Interviewer: What surface of the target does this binder cover?

Designer: Mainly the C-terminal helix, rich in lysine and arginine, and the edge of a neighbouring helix. The target is a TlpA family protein disulfide reductase from Salibacterium salarium.

Interviewer: Here is the target's sequence: MPLKLKSEMPNIPDTQNWYNDRITKNDLIGEKPALVQFWSISCDLCKQAIPKVNKLCEELKDTITTLSVHMPRSAKDQDIEKVKKTAHKLGIKQPIFIDNNHHLTDAFQNEYVPTYFIFDKDGKLYYVQSGGGGIRLLRKKIHRVLWEQEN

And here is the starting minibinder, of 87 residues: QKLSRRDRLLLYFVLYFLADRGGDDDDDDIFYFLYSRMARGGDDDDDEFRRFLRRIARRLAQQQSDEAEDEDDREMLRAFRRLLRRA

Predicted starting complex, target first:
Amino acid sequence: MPLKLKSEMPNIPDTQNWYNDRITKNDLIGEKPALVQFWSISCDLCKQAIPKVNKLCEELKDTITTLSVHMPRSAKDQDIEKVKKTAHKLGIKQPIFIDNNHHLTDAFQNEYVPTYFIFDKDGKLYYVQSGGGGIRLLRKKIHRVLWEQEN
Amino acid sequence: QKLSRRDRLLLYFVLYFLADRGGDDDDDDIFYFLYSRMARGGDDDDDEFRRFLRRIARRLAQQQSDEAEDEDDREMLRAFRRLLRRA
Repeated sequence: MPLKLKSEMPNIPDTQNWYNDRITKNDLIGEKPALVQFWSISCDLCKQAIPKVNKLCEELKDTITTLSVHMPRSAKDQDIEKVKKTAHKLGIKQPIFIDNNHHLTDAFQNEYVPTYFIFDKDGKLYYVQSGGGGIRLLRKKIHRVLWEQEN
Repeated sequence: QKLSRRDRLLLYFVLYFLADRGGDDDDDDIFYFLYSRMARGGDDDDDEFRRFLRRIARRLAQQQSDEAEDEDDREMLRAFRRLLRRA
């Protein structure tokens, strides 16, 4: 079972295994909803979805904050250089936390990839989507949390 | 100038229900247009944009009355109807 709704966003470890950029929990909380994406280089469904997620993140770059988490599913998935090369080929622009020790995976209680977590601006979990649910519903839930912010 | 709170509520209402009408590849010009107005805020055309938003929102609300599937949909529809009455 992933994190319960309304749970506080887990702390993000201070580690050296970032790609593209680094981000802190404080960067993800305060002004904007946050989208956290879990994926793996061994996950074909993730790779099929990532171009659409990239487009969504670019469209909403001033409206939401985003974090990508690479979650290895085997020792082969822990090859940091392969993760970086694959992320580059897939066009991922968000900060990528390379979670080889499963620190974020365990903190989010995440079991599957792809999985998306949406937090409101106060860092409280609003929505979780696993598997092939698609971008349409993810976009809809982002718009809902933005609407909640204005109430 | 930033969009007013009322206009942002209308905008997010429209974006929320508009997402139901496309597939996963719903990257048409309407989302791009709406997101760009959200980022820039209003200008001299605020009244025209407001009328456009209200027209689209009413159309979407009418279409959703028989298709509201969950509490989030119903809550947003109720809030929208209250927003129109206060005008």

Designer: All structures and outcomes here are computed predictions, so real binding may differ.

Interviewer: The first round makes the binder edits G23H, Y35K and A79L. What happens?

Designer: They are predicted to be very harmful. Binder Tyr35, in helix 2, originally rests against target Glu59, Leu60 and His143 and hydrogen-bonds to Arg139 and His143. Lysine would lose the ring and bring positive charge near Arg139, but the variant cannot be placed reliably, and the other edits may contribute.

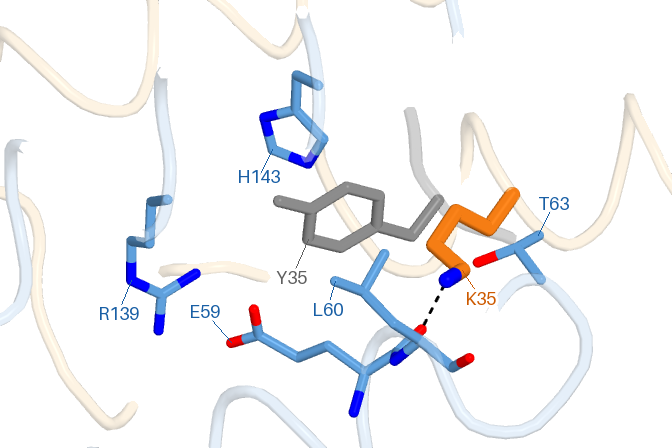
Y35K beside target Glu59, Leu60, Thr63, Arg139 and His143, with the old side chain gray, the new one orange and target residues blue. The close-ups each come from a single predicted structure, whose polar contacts are dashed; the discussion ignores those that don't recur across predictions.

Interviewer: What about D24G and D26E, in the loop after helix 1?

Designer: The pair is predicted to be neutral. Binder Asp24 loses its hydrogen bond to the target's Arg136 backbone, and Asp26 its salt bridge to target Arg139. These loop contacts seem dispensable, and the starting design stays.

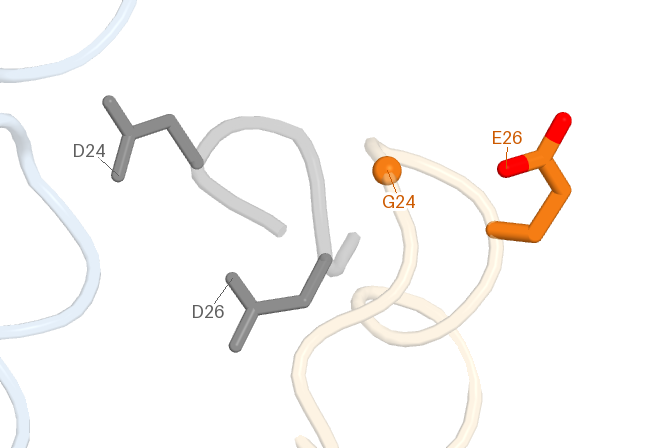
D24G and D26E, with the old binder laid onto the new pose.

Interviewer: And D24G with Q63E, E71P and D72E?

Designer: That scores level with the start. In helix 4, binder Glu72 keeps aspartate's links to target Tyr126 and Lys141, though not the salt bridge to Arg144. Binder positions 63 and 71 make no lasting contact.

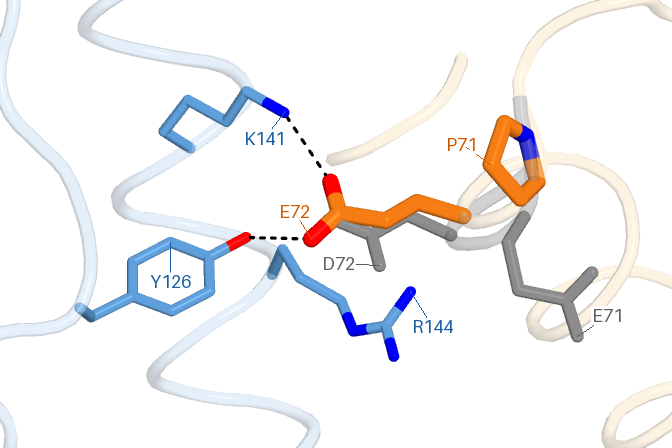
D72E and E71P, with target Tyr126, Lys141 and Arg144.

Interviewer: How do R8K and L15Y fare in helix 1?

Designer: The variant is predicted to bind more weakly. Binder Lys8 preserves the salt bridge to target Glu150, but Tyr15 lacks leucine's backbone hydrogen bond to target His143. Contacts fade elsewhere too, so the larger ring may shift the binder.

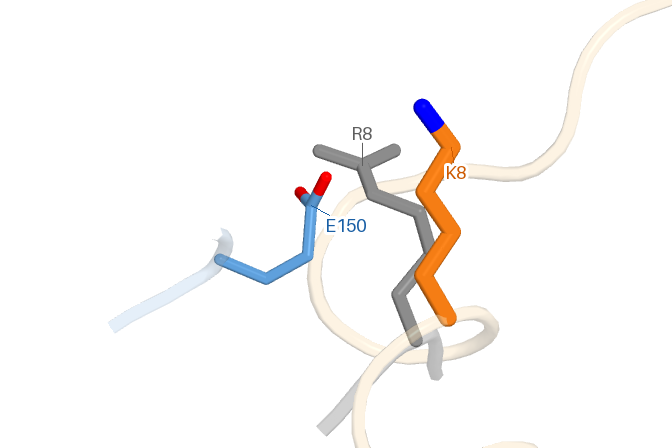
R8K beside target Glu150.

Interviewer: What comes of A19T, E71P and D72E?

Designer: They are predicted to be beneficial, giving a new best design so far. In helix 1, binder Ala19 touches only target Lys140, whereas threonine also reaches Arg136 and hydrogen-bonds to His143. The other two edits appear in an earlier neutral round, so the small polar threonine is the likeliest cause.

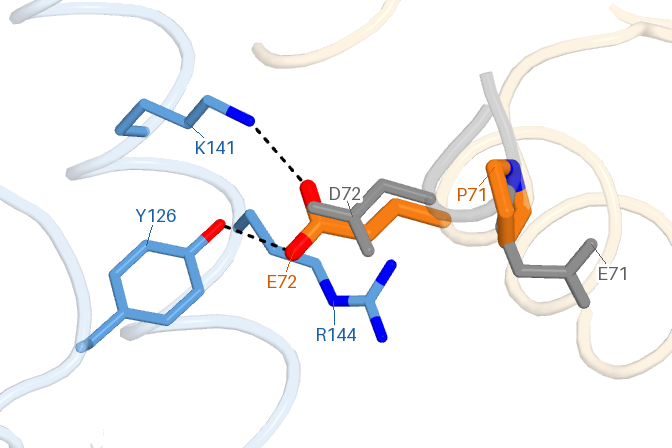
D72E and E71P near target Tyr126, Lys141 and Arg144.

Interviewer: On that design, what do R8N and F13I do?

Designer: They are predicted to be strongly deleterious. Short, uncharged Asn8 gives up the binder's salt bridge to target Glu150, a plausible cost. Binder Ile13 touches target Trp147 more than phenylalanine does, but could still share the blame.

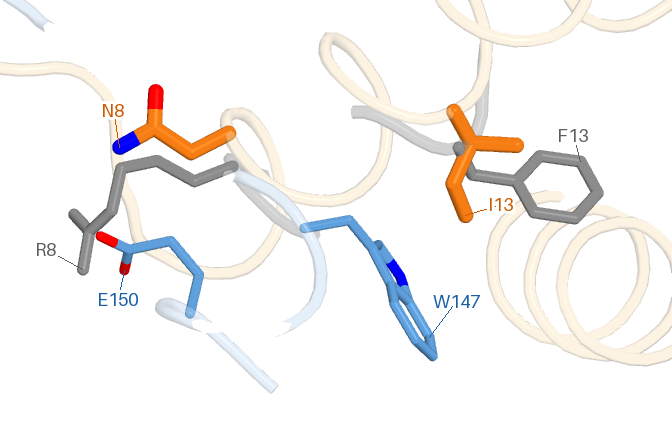
R8N and F13I, with target Trp147 and Glu150.

Interviewer: And D20E, Y35A and E75D?

Designer: This is expected to be a much weaker binder, with no dependable placement. Alanine removes the binder ring that spans two target helices. Changing the acids' lengths might also disturb their salt bridges to target Lys140 and Arg144.

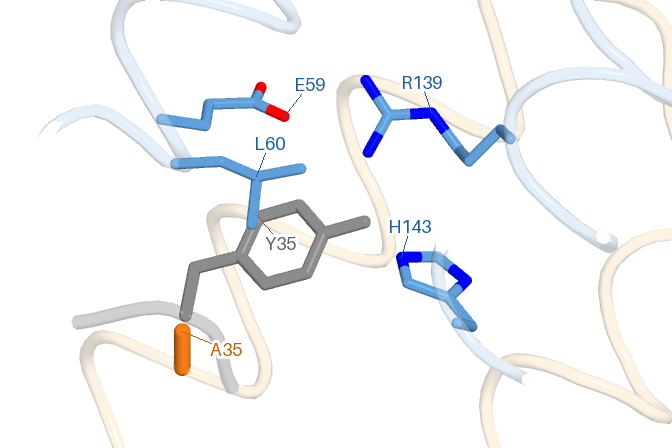
Y35A with target Glu59, Leu60, Arg139 and His143.

Interviewer: What about Y12D, E72I and D73S?

Designer: They score far below the best design so far, and the binding arrangement is uncertain. Binder Tyr12 normally covers target Leu146, Trp147 and Glu150, a greasy and acidic patch that should suit aspartate poorly. The other edits remove the acids paired with target Lys141 and Lys140.

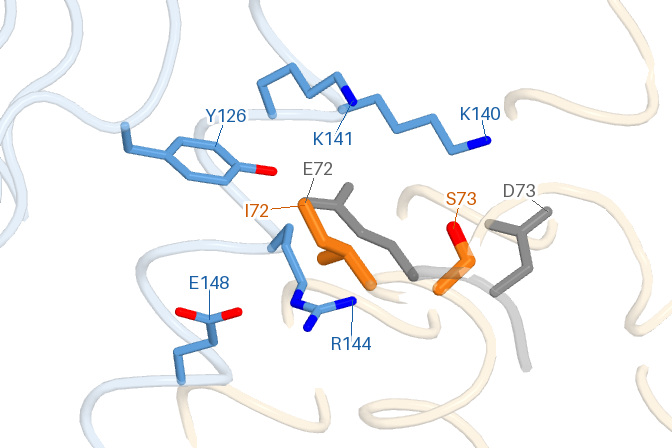
E72I and D73S laid onto the earlier design's pose, with target Tyr126, Lys140, Lys141, Arg144 and Glu148.

Interviewer: How does a round of R5N, D28R and E72Q go?

Designer: It is predicted to be harmless, but is not kept. Binder Asn5 still hydrogen-bonds to target Glu150. Loop position 28 loses its salt bridge to target Lys55, and Gln72 lets go of target Tyr126 and Lys141 while holding Arg144. Those lost links may be optional or compensated.

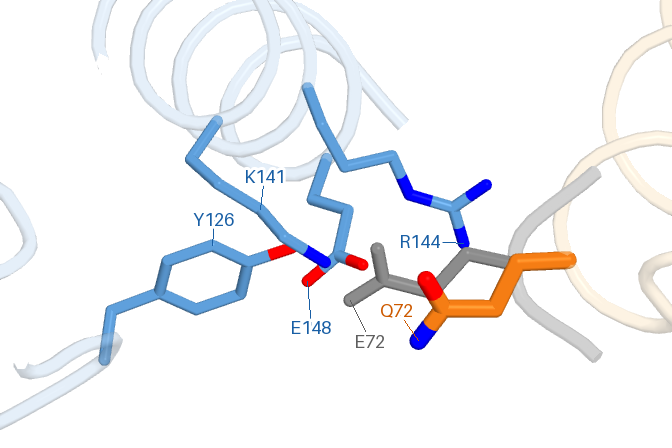
E72Q with target Tyr126, Lys141, Arg144 and Glu148.

Interviewer: And L9K with R54Y?

Designer: This variant is predicted to bind more tightly, and both edits carry forward. Like leucine, binder Lys9 lies against target Trp147 and Glu150, but it adds a hydrogen bond to Asn151. A long chain with a polar tip suits that job. Position 54, in binder helix 3, stays off the target, though an indirect effect is possible.

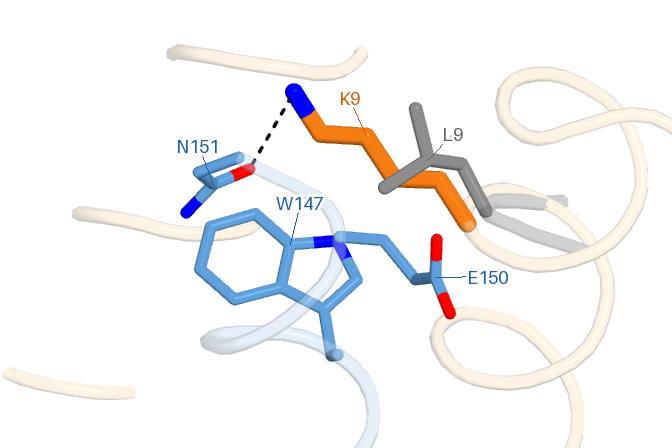
L9K with target Trp147, Glu150 and Asn151.

Interviewer: What follows from R8T, T19D, E75W and M76W?

Designer: The set is predicted to be very harmful, and yields no trustworthy complex. It removes the binder's charged partners for target Glu150 and Arg144, replaces the threonine bonded to His143, and may crowd Trp147 with bulky rings. The effects cannot be separated.

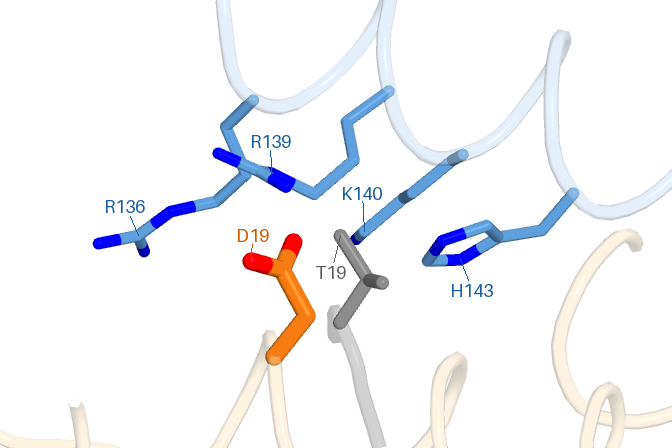
T19D with target Arg136, Arg139, Lys140 and His143.

Interviewer: What about K9N, F13I, F31A and E75Q?

Designer: They score far below the best design so far. In helix 2, binder Phe31 leans on target Arg139 and His143, which alanine cannot reach. Binder Asn9 loses touch with target Glu150, and Gln75 trades a salt bridge to target Arg144 for a hydrogen bond. These losses may add up.

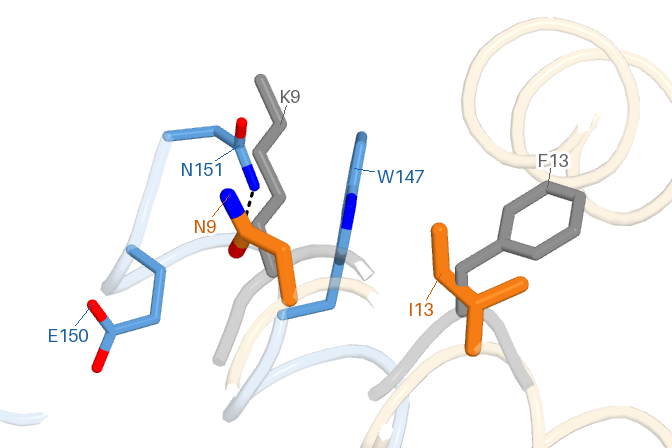
K9N and F13I, with target Trp147, Glu150 and Asn151.

Interviewer: And K9S, D20N, Y35W and M76V?

Designer: That is expected to be a far weaker binder, whose position is unresolved. Tryptophan may be too large for binder Tyr35's site. Valine also has less reach than binder Met76, which lies across target Arg144 and Trp147.

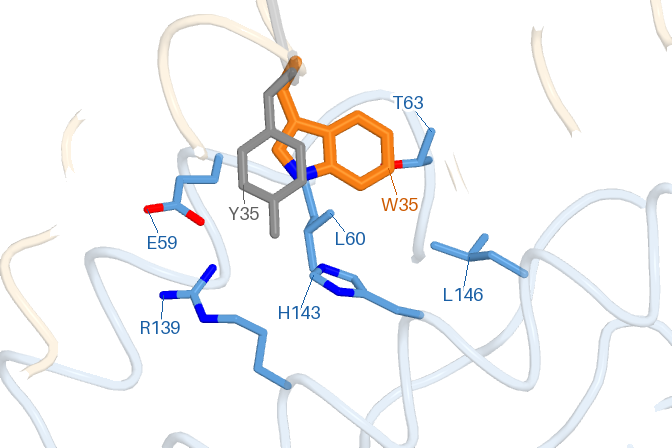
Y35W with target Glu59, Leu60, Thr63, Arg139, His143 and Leu146.

Interviewer: How do K9R, F31Y, Y35R and E72V fare?

Designer: They are predicted to be strongly deleterious. Binder Arg9, Tyr31 and Arg35 all form new hydrogen bonds, yet positions 15, 19 and 35 lose theirs to target His143, and Val72 merely touches target Arg144. This suggests that bonds around His143 are hard to replace.

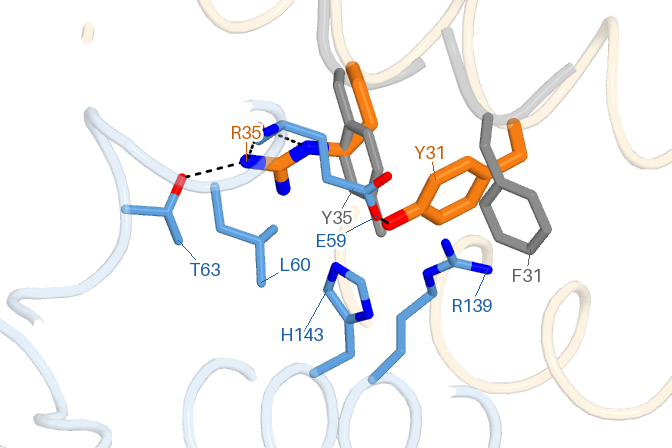
Y35R and F31Y, with target Glu59, Leu60, Thr63, Arg139 and His143.

Interviewer: What about R6E, D20A, G23Y and F31M?

Designer: Together they are predicted to be helpful, and all carry forward. Binder Ala20 gives up a salt bridge to target Lys140 but still touches it, and its backbone bonds to Arg136. Binder Asp25 gains a salt bridge to target Lys55, so the loop may settle differently. Met31 only grazes the target, and Glu6 and Tyr23 make no stable contact, so the contacts explain this only partly.

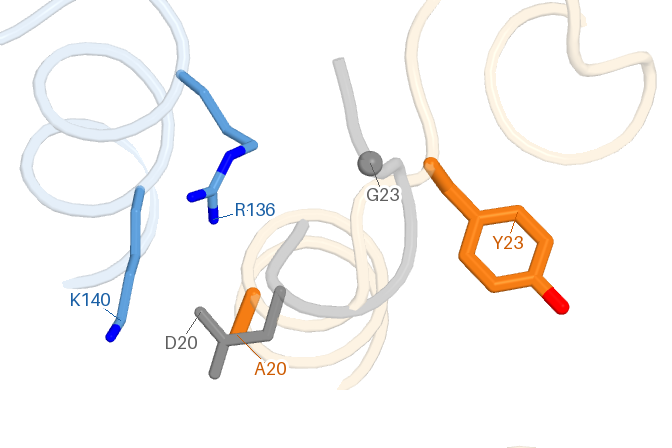
D20A and G23Y, with target Arg136 and Lys140.

Interviewer: And D26E with F33Y?

Designer: They are predicted to be neutral, and are not kept. Either acid at binder position 26 pairs with target Lys55, and position 33, in helix 2, stays out of the interface.

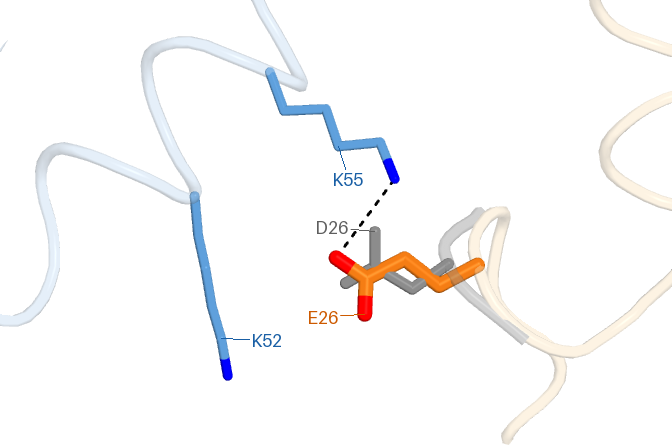
D26E with target Lys52 and Lys55.

Interviewer: What do Q64E and A79S do?

Designer: They score about level with the best design so far, which stays. In binder helix 4, serine is small enough to sit against target Trp147 as alanine does. Position 64 has no regular target partner.

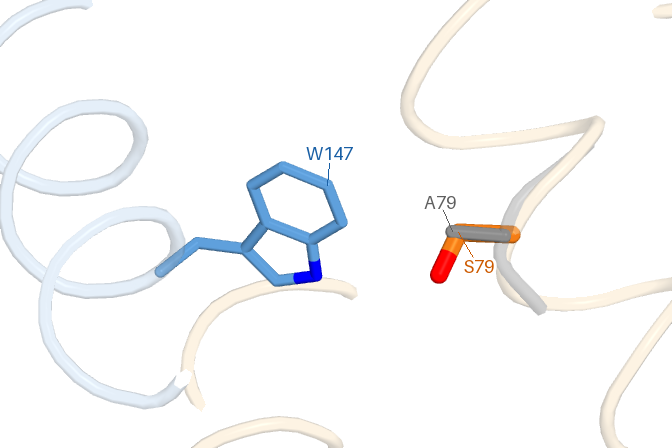
A79S beside target Trp147.

Interviewer: And F13A with A79S?

Designer: That variant is predicted to bind more weakly. Since A79S seems tolerated in the previous round, suspicion falls on F13A. Both side chains at binder position 13 only brush target Trp147, so phenylalanine may instead support the binder's own fold.

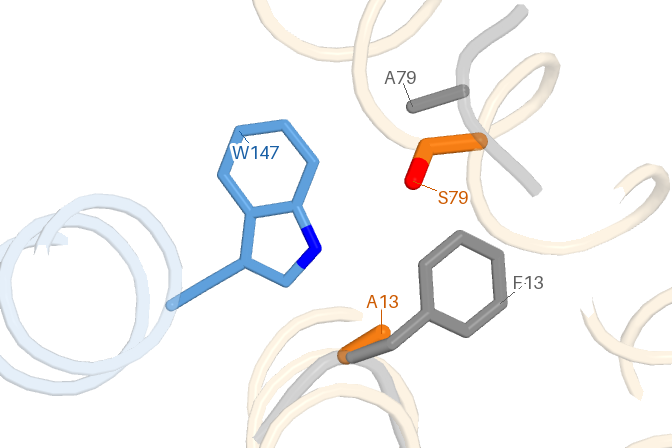
A79S and F13A, with target Trp147.

Interviewer: Which design is best overall?

Designer: The one carrying R6E, L9K, A19T, D20A, G23Y, F31M, R54Y, E71P and D72E, which scores far above the start. Its sequence is: QKLSREDRKLLYFVLYFLTARGYDDDDDDIMYFLYSRMARGGDDDDDEFRRFLYRIARRLAQQQSDEAEDPEDREMLRAFRRLLRRA

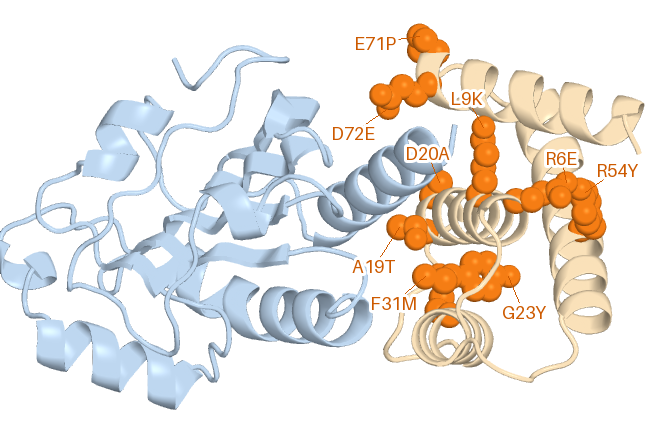
The final complex, with the target pale blue, the binder pale orange and side chains that differ from the start as orange spheres.

Interviewer: So what does this target want from a binder?

Designer: The predictions favor hydrogen bonds around target His143, from binder Tyr35, a small polar Thr19 and the Leu15 backbone. They favor covering target Trp147 with aromatic Tyr12, flexible Met76, long Lys9 and a small residue at 79. Charges are best matched, with a basic binder residue at 8 facing target Glu150, acids at 72 and 75 facing target Lys141 and Arg144, and loop acids near target Lys55.

Because the edits come in groups, the cautions are inferences. Every variant replacing binder Tyr35 or Phe13 scores lower, as do those with aspartate at 12 or 19, tyrosine at 15, no charge at 8, or tryptophans at 75 and 76. The predictions favor avoiding those changes and varying the more tolerant loop instead.